The regulatory protein RecX from Aurantimonadaceae poses a problem of mixed chemistry. Its largely helical surface sets aromatic and aliphatic side chains among charged ones, many of them arginines, so a partner must cover nonpolar groups without stranding charges away from water. The binder here is an 88-residue minibinder with three helices.

Target sequence: MRTRSDKPPKPVSREWLMRAAAHYLERYASSSENLRRVLSRKVLKRALARGEDAGDFSALIEEIVARFEELGFLDDEAYAEARTRSLRRKGLSQRMVQAKLGQKGVPEEAVGKALEKDETTEAEAAARYAQRRRLGPWRSRERMARRDKDIAAMMRAGFAYGLARDTIDGDDATNSGDEPITHND

Starting binder sequence: DRYEDLKQEIEEIIRFNDRLIERLERWLRKKKDKGSTSDEEEAEILRRLLRRLKKTMRRKYMMLKEVSGESEDDPDTFEEVIRIFFGE

Predicted complex (target, then binder):
């Protein structure tokens, strides 16, 4: 079937938006604000194709988002908990988790609650971050020449100076025995 | 490692979607029990959503099974899983 550029688009309607939201949510976990942004883009495209003002549909978009919240399909706290766990396992600092989830529209309070429940310590996250970025003890060459820049990189990622310094100046944490395993080869 | 991180991410997505399916089933059961007549069009949309979520989840469960059984040094499998789970 041809795309809608070859046929007049159907009007913006509650049923169309309900179906669009359902289609998105079957594929993706989402914050309430992110779904609102998705629906707003779809409305903008259709309204422009019909010569209509997309702003006329803002109340309808809010109704659809609120309906999926009421039905339980949107739960920013549950979303924040799952994403926080994933990001912390990857070594993101608490500050970076806050920034990334804020970019996805998650309320600051929900991110804060998720971080309170998270079991990853900041030290564990810092070590994982440095390992994934091959900083400090995980460098294969130029560890001392790059020391100050590596500490700065850790601080830009949201880690406090003392922790960033200790991580970069520390030993390779992947070996818990007496013989370190070097992963930067 | 890369596969272990991916496996854990997939498991989180699956757990989130399982909770969504449970909520939808509870809501549809509760609505049937109350005999509501006000939102039949909405109920039909949500029944279709339930069917599609279950179909999508079967595919996601099957891909998690494949990742769990695959060699960690198989880059084609890794790319396929990324495409399926993250829409790339």
């Amino acid at each position: 079937m041809r795309t809608r550029s070859d046929k007049p688009p159907k009007p913006v309607s509650r049923e169309w938006l309900m179906r669009a939201a359902a289609h998105y949510l079957e594929r993706y976990a989402s914050s309430s604000e992110n779904l609102r942004r998705v629906l707003s883009r779809k409305v903008l495209k259709r309204a422009l194709a019909r010569g209509e003002d997309a702003g006329d549909f803002s109340a309808l978009i809010e109704e659809i988002v609120a309906r999926f919240e009421e039905l339980g399909f949107l739960d920013d706290e549950a979303y924040a908990e799952a994403r926080t766990r994933s990001l912390r396992r990857k070594g993101l600092s608490q500050r970076m988790v806050q920034a990334k989830l804020g970019q996805k529209g998650v309320p600051e309070e929900a991110v804060g609650k998720a971080l309170e429940k998270d079991e990853t310590t900041e030290a564990e996250a810092a070590a994982r971050y440095a390992q994934r970025r091959r900083l400090g003890p995980w460098r294969s060459r130029e560890r001392m020449a790059r020391r100050d820049k590596d500490i700065a990189a850790m601080m830009r990622a949201g880690f406090a100076y003392g922790l960033a310094r200790d991580t970069i100046d520390g030993d390779d944490a992947t070996n818990s025995g007496d013989e370190p395993i070097t992963h930067n080869d | 490692d890369r596969y272990e991180d991916l496996k854990q991410e997939i498991e989180e997505i699956i757990r989130f979607n399982d909770r969504l399916i449970e909520r939808l089933e509870r809501w549809l059961r509760k609505k049937k029990d109350k005999g509501s007549t006000s939102d039949e069009e909405e109920a039909e949309i949500l029944r279709r959503l339930l069917r599609r979520l279950k179909k999508t989840m079967r595919r996601k469960y099957m891909m998690l099974k494949e990742v769990s059984g695959e060699s960690e040094d198989d880059p084609d499998t890794f790319e396929e899983v990324i495409r399926i789970f993250f829409g790339e």

Structures and outcomes are all computed rather than measured, and each change in binding expresses how a structure prediction rates the variant's interface. Mutations are always in the binder and are made on the working design, the best one so far.

## Variant 1: I45K/R52W

On the binder's second helix, I45 rests against target R19, and R52 against target E26. With both mutated, predicted affinity falls. The variant cannot be placed reliably, but a lysine near R19 and the loss of a cation near E26 are both plausible electrostatic penalties.

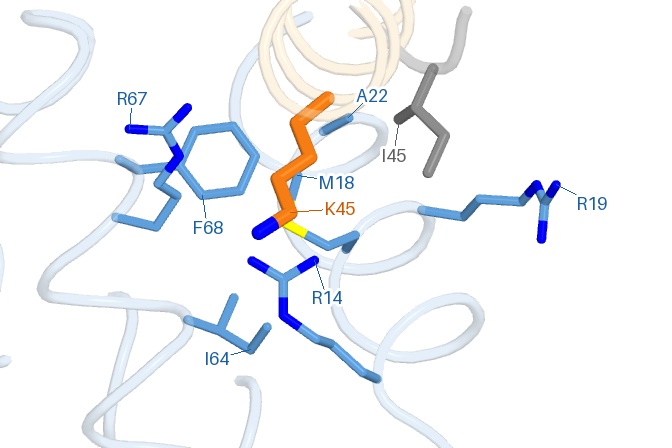
I45K, overlaid on the earlier pose near target M18, R19 and A22, with the old side chain gray, the new one orange and target residues blue. The close-ups each come from a single predicted structure, whose polar contacts are dashed; only those that persist from model to model count as bonds in the text.

## Variant 2: E12P/E42K

Binder E12, on the first helix, forms a salt bridge with target R85, while E42, on the second, pairs with target R14 and R67. The mutations are predicted to impair binding, and no dependable pose emerges. Proline may distort the helix, and lysine would face two like charges.

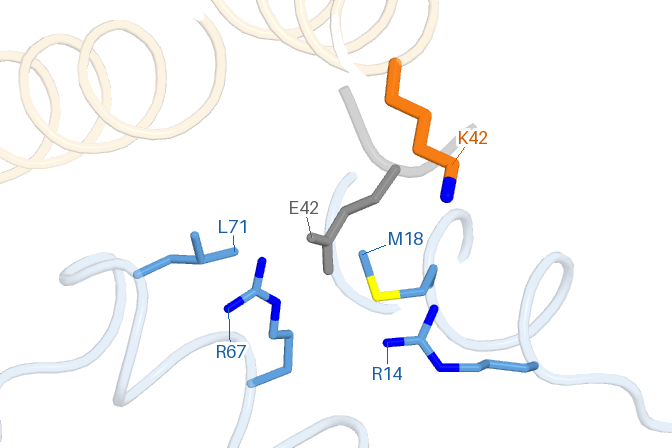
E42K, overlaid on the earlier pose beside target R14, M18 and R67.

## Variant 3: E9D

E9, on the binder's first helix, hydrogen-bonds to target S86 and pairs with target K90. Predicted affinity rises sharply, and this becomes the working design. Aspartate keeps the hydrogen bond and pairs with target R89. On the binder's third helix, I84 and F85 now meet target Y28, and F85 makes a backbone-to-backbone hydrogen bond with target A29. The shorter acid may let the whole binder settle differently.

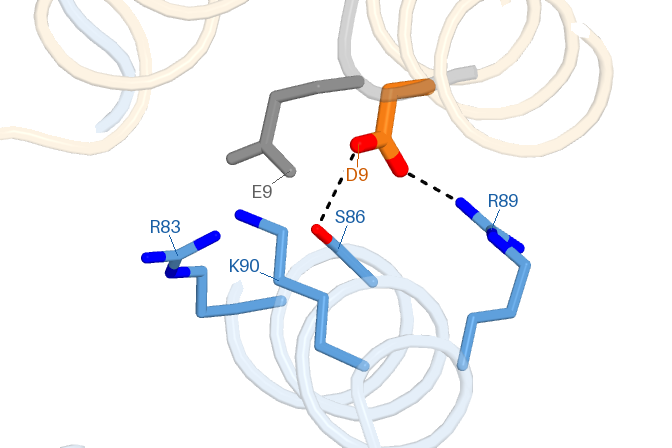
E9D among target S86, R89 and K90.

## Variant 4: F16N/L20F/I84L

Binder F16, L20 and I84 touch target A29, F73 and Y28, respectively. Changing all three is predicted to impair binding severely and leaves the pose uncertain. Asparagine gives up nonpolar surface and phenylalanine may crowd F73, but the effects cannot be separated.

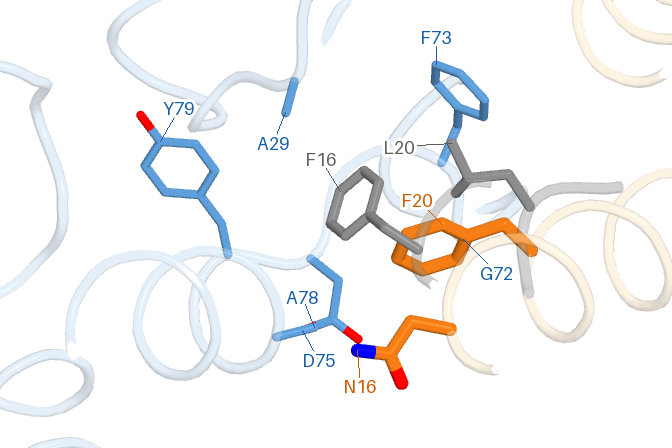
L20F and F16N near target A29, F73 and A78.

## Variant 5: D5Q/E88R

Near opposite ends of the binder chain, D5 pairs with target R128 and E88 with target R83. Predicted affinity falls steeply. No trustworthy pose remains, though removing one negative charge and reversing another probably suits these arginines poorly.

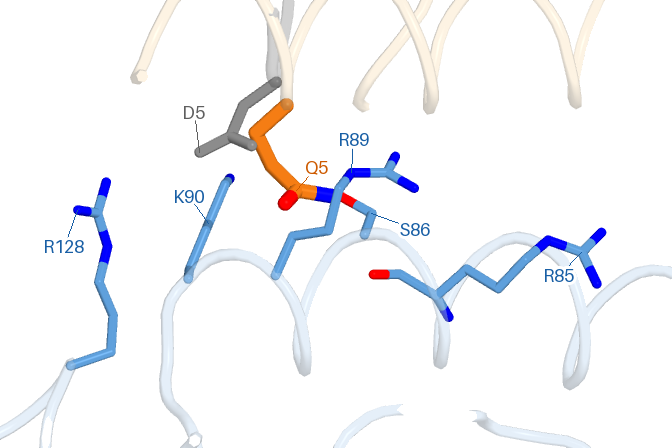
D5Q, overlaid on the earlier pose near target R89, K90 and R128.

## Variant 6: E12R/F86Y/E88Y

Binder E12 pairs with target R85, while binder F86 and E88 both contact target R83, and F86 has a backbone hydrogen bond to target Y79. The combination lowers predicted affinity. The binder shifts, neither tyrosine holds a stable contact, and R12 lies against target R85, suggesting that repulsion has replaced attraction.

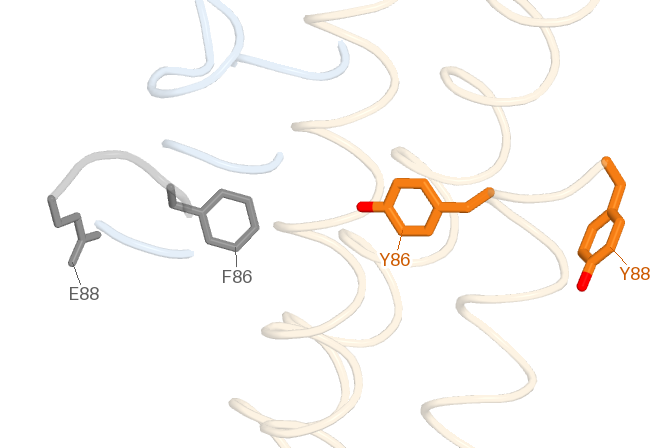
F86Y and E88Y, with the old binder overlaid on the new pose and no target residue near enough to draw.

## Variant 7: D5Q/D9L/W27Q

Along the binder's first helix, D5 pairs with target R128, D9 engages target S86 and R89, and W27 covers target R67 and L71. A large drop in predicted affinity follows, with the placement unresolved. Leucine cannot make aspartate's polar bonds, and either glutamine may add to the loss.

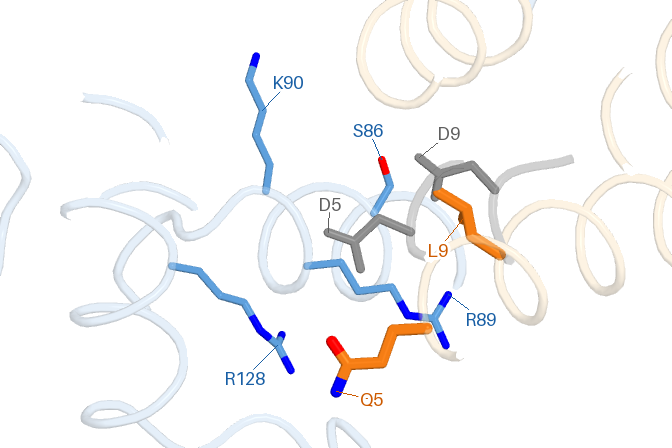
D9L and D5Q near target S86, R89 and R128.

## Variant 8: R48L/L49F/E88G

Binder R48 has no consistent partner, L49 sits among target A22, E26 and F73, and binder E88 pairs with target R83. These mutations are predicted to impair binding. L48 grazes target R19 and F49 adds target L25, but G88 makes no lasting contact, and binder I84 and F85 release target Y28. The backbone bond to target A29 also goes, so the losses apparently outweigh the added packing.

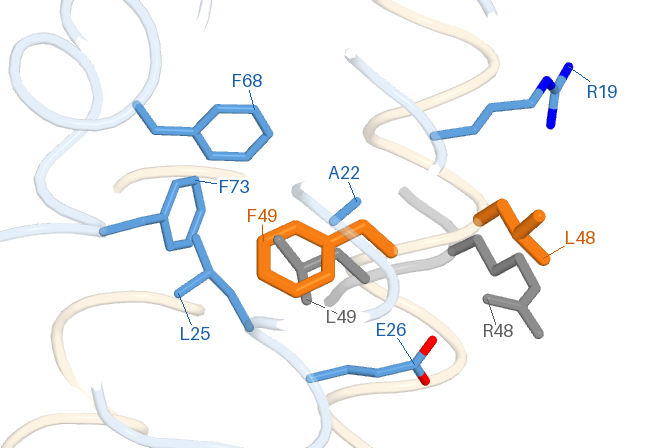
L49F and R48L beside target R19, L25, E26 and F73.

## Variant 9: E12D

Binder E12 both lies along target R85 and pairs with its charge. Shortening it lowers predicted affinity. D12 bridges target R85 and R89 but gives up the packing, and binder F85 leaves target Y28. An extra salt bridge seems insufficient to offset those losses in this setting.

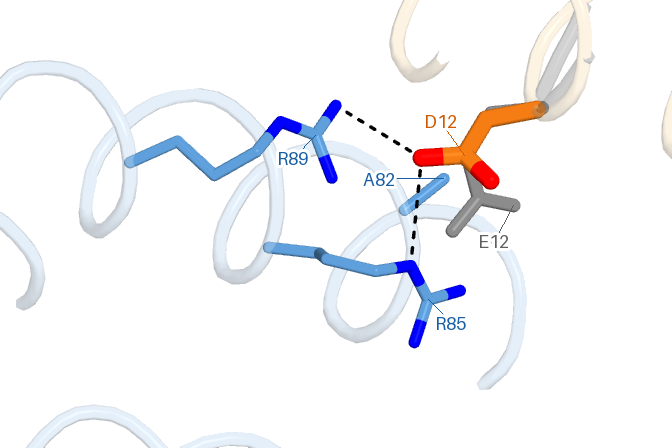
E12D with target A82, R85 and R89.

## Variant 10: E12M/R23Q/E42D

Binder E12 pairs with target R85, and E42 with target R14 and R67. On the first helix, R23 bonds to target D75 and the backbone of target G72. Predicted affinity falls. In a shifted pose, D42 retains both salt bridges, whereas M12 only leans on target A82 and R85, and Q23 on target F73. The lost polar bonds are a likely cause.

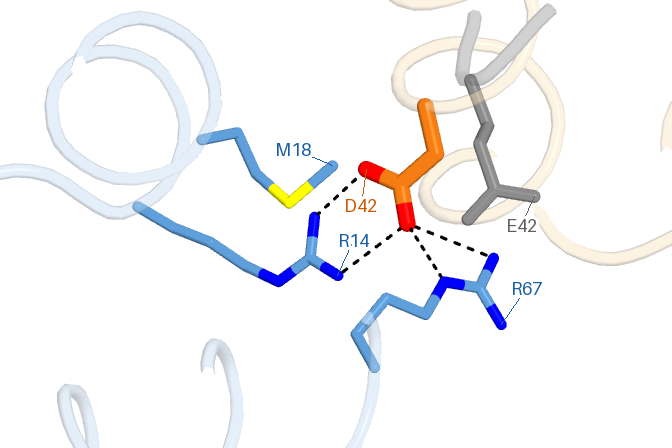
E42D beside target R14, M18 and R67.

## Variant 11: F16Y/F85Y

Binder F16 and F85 both contact target A29, and F85 also meets target Y28. The two added hydroxyls are predicted to improve binding greatly, and both enter the working design. Y16 extends to target A78 and Y85 to target R27, while binder F86 gains packing against target A29 and Y79. Neither hydroxyl shows a new hydrogen bond, so a closer aromatic fit is the likelier explanation, with each mutation's share unknown.

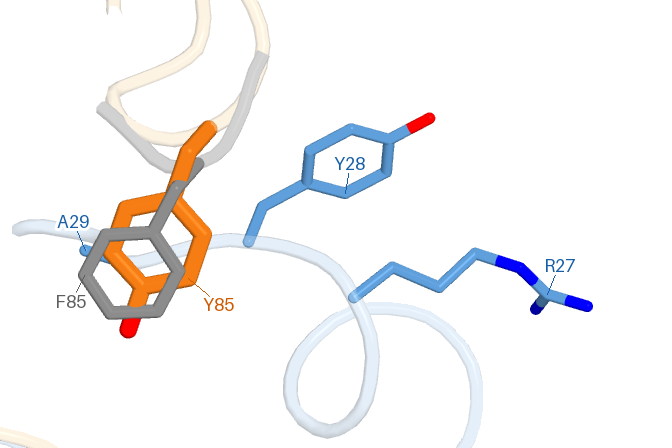
F85Y against target R27, Y28 and A29.

## Variant 12: W27K/L53V

Binder W27 rests on target L71, and L53, on the second helix, on target E26 and F73. Here predicted affinity falls sharply. K27 still reaches L71, but V53 only brushes its partners. Both mutations probably weaken coverage of the nonpolar patch.

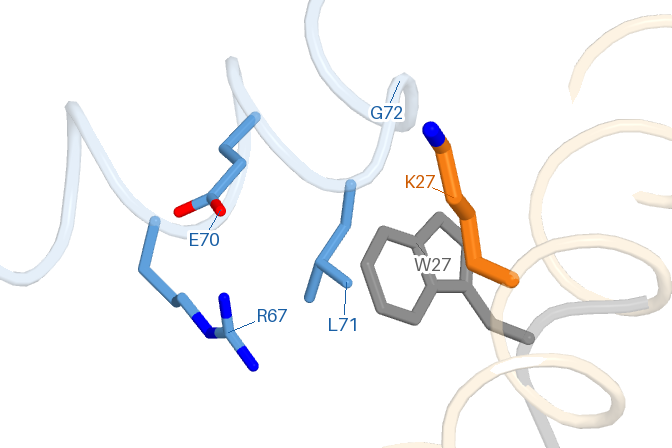
W27K near target R67, E70 and L71.

## Variant 13: W27F/E41V/I45V

Binder W27 touches target L71, E41 lies beside the like charge of target E15, and I45 contacts target M18 and R19. Predicted affinity is essentially unchanged, and the working design stays. All three smaller residues keep those partners, but binder E42 loses its bridge to target R14. Relief of repulsion may balance such losses.

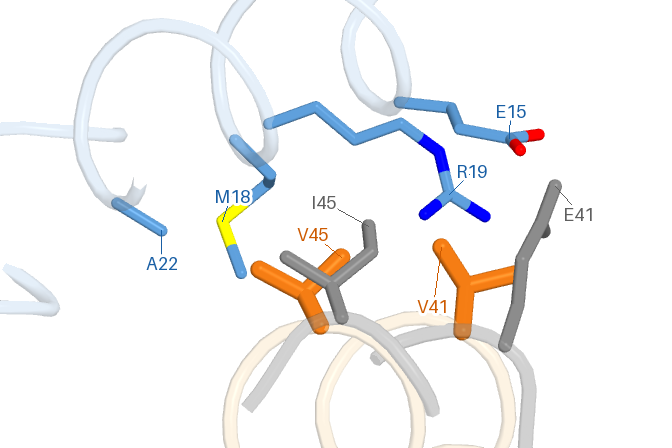
I45V and E41V beside target E15, M18 and R19.

## Variant 14: E12D/E41V/L46I

Binder E12 pairs with target R85, E41 faces target E15, and L46, on the second helix, nestles against target F68 and L71. Predicted affinity rises, and all three mutations are carried forward. D12 bridges target R85 and R89, this time also packing against R85. V41 touches E15 without a competing charge, and I46 keeps leucine's partners. Better electrostatics is a reasonable inference, but E12D was unfavorable alone in an earlier design and E41V belonged to a neutral set, so no single mutation earns the credit.

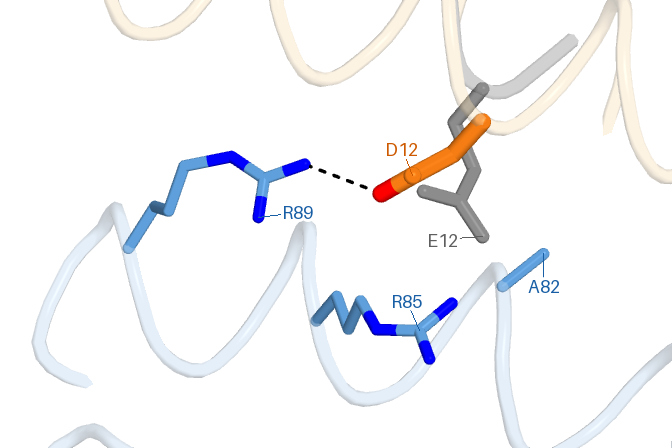
E12D among target A82, R85 and R89.

## Variant 15: Q8E/K60D

Binder Q8, on the first helix, touches target R89, while K60, on the second, has no regular target partner. The pair is predicted to impair binding strongly. E8 gains a salt bridge with R89, although binder D5 loses its contact there and binder R48 approaches target R19. These contacts do not readily explain so large a fall.

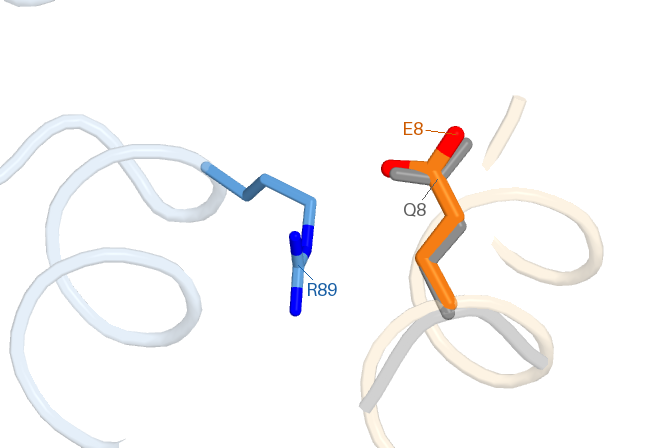
Q8E beside target R89.

## Variant 16: D5G/I46K/I84V

Binder D5 contacts target R89, I46 sits against target F68 and L71, and I84 skims target Y28. Predicted affinity declines. G5 and V84 make only glancing contacts, while K46 lies against target F73 and near target R67. Binder L49 and L53 both lose F73, suggesting that the new charge disturbs the nonpolar cluster.

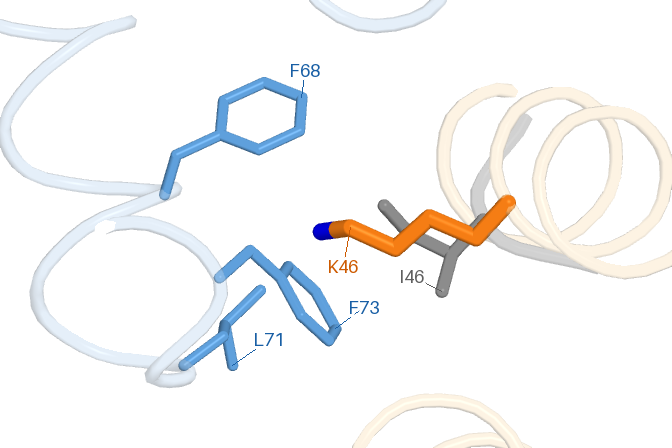
I46K with target F68, L71 and F73.

## Variant 17: Y16W/E42M

Binder Y16 fits against target A29, A78 and Y79, and binder E42 bridges target R14 and R67. The loss of predicted affinity is large, and the pose cannot be assigned with confidence. Tryptophan may be too bulky, and methionine cannot form the salt bridges.

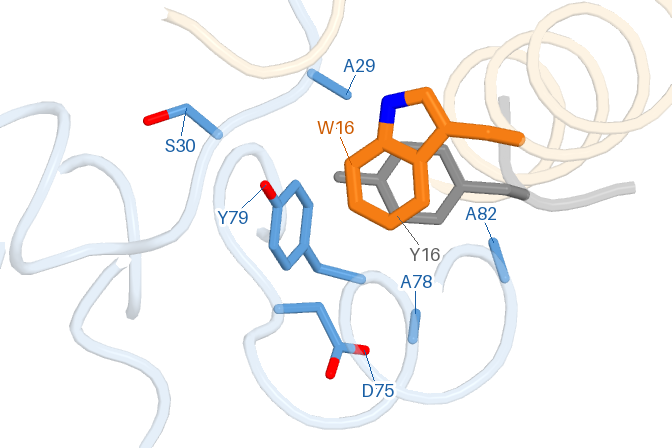
Y16W near target A29, A78 and Y79.

## What the site favors

The best design is variant 14, which carries E9D/E12D/F16Y/E41V/L46I/F85Y. Its interface is modelled with confidence, and its predicted affinity is far above that of the start.

Final binder sequence: DRYEDLKQDIEDIIRYNDRLIERLERWLRKKKDKGSTSDEVEAEIIRRLLRRLKKTMRRKYMMLKEVSGESEDDPDTFEEVIRIYFGE

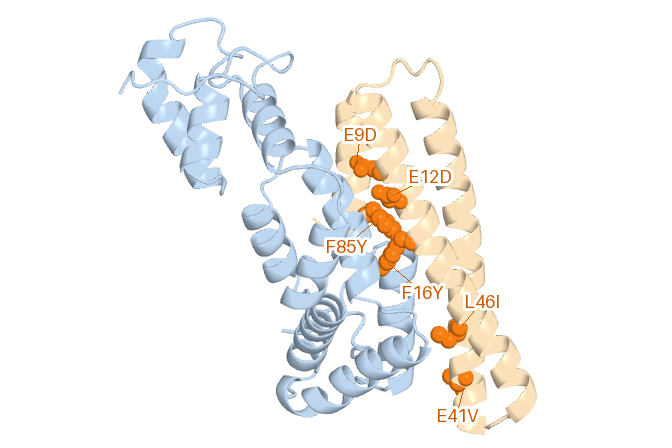
The final complex, with the target pale blue, the binder pale orange and the side chains that differ from the start as orange spheres.

The predictions favor a nonpolar center bordered by matched charges. Binder L20, L24, W27, I46, L49 and L53 cover the patch formed by target F68, L71 and F73. The binder's aromatic Y16, Y85 and F86 gather around target A29, with Y85 also bonding to its backbone.

Around these, the favored binder has acids at positions 9 and 12 for target R85, S86 and R89, at 42 for target R14 and R67, and at 88 for target R83. Binder R23 and R52 answer target D75 and E26. Length matters as well as charge: aspartate at position 9 is the only predicted gain isolated to one mutation, whereas its value at position 12 may depend on context.

Although most of the evidence comes from combined mutations, the predictions argue against neutralizing or reversing the paired acids, putting polar or charged groups into the nonpolar center, and adding much bulk at positions 16, 20 or 49. An additional salt bridge does not by itself ensure higher predicted affinity.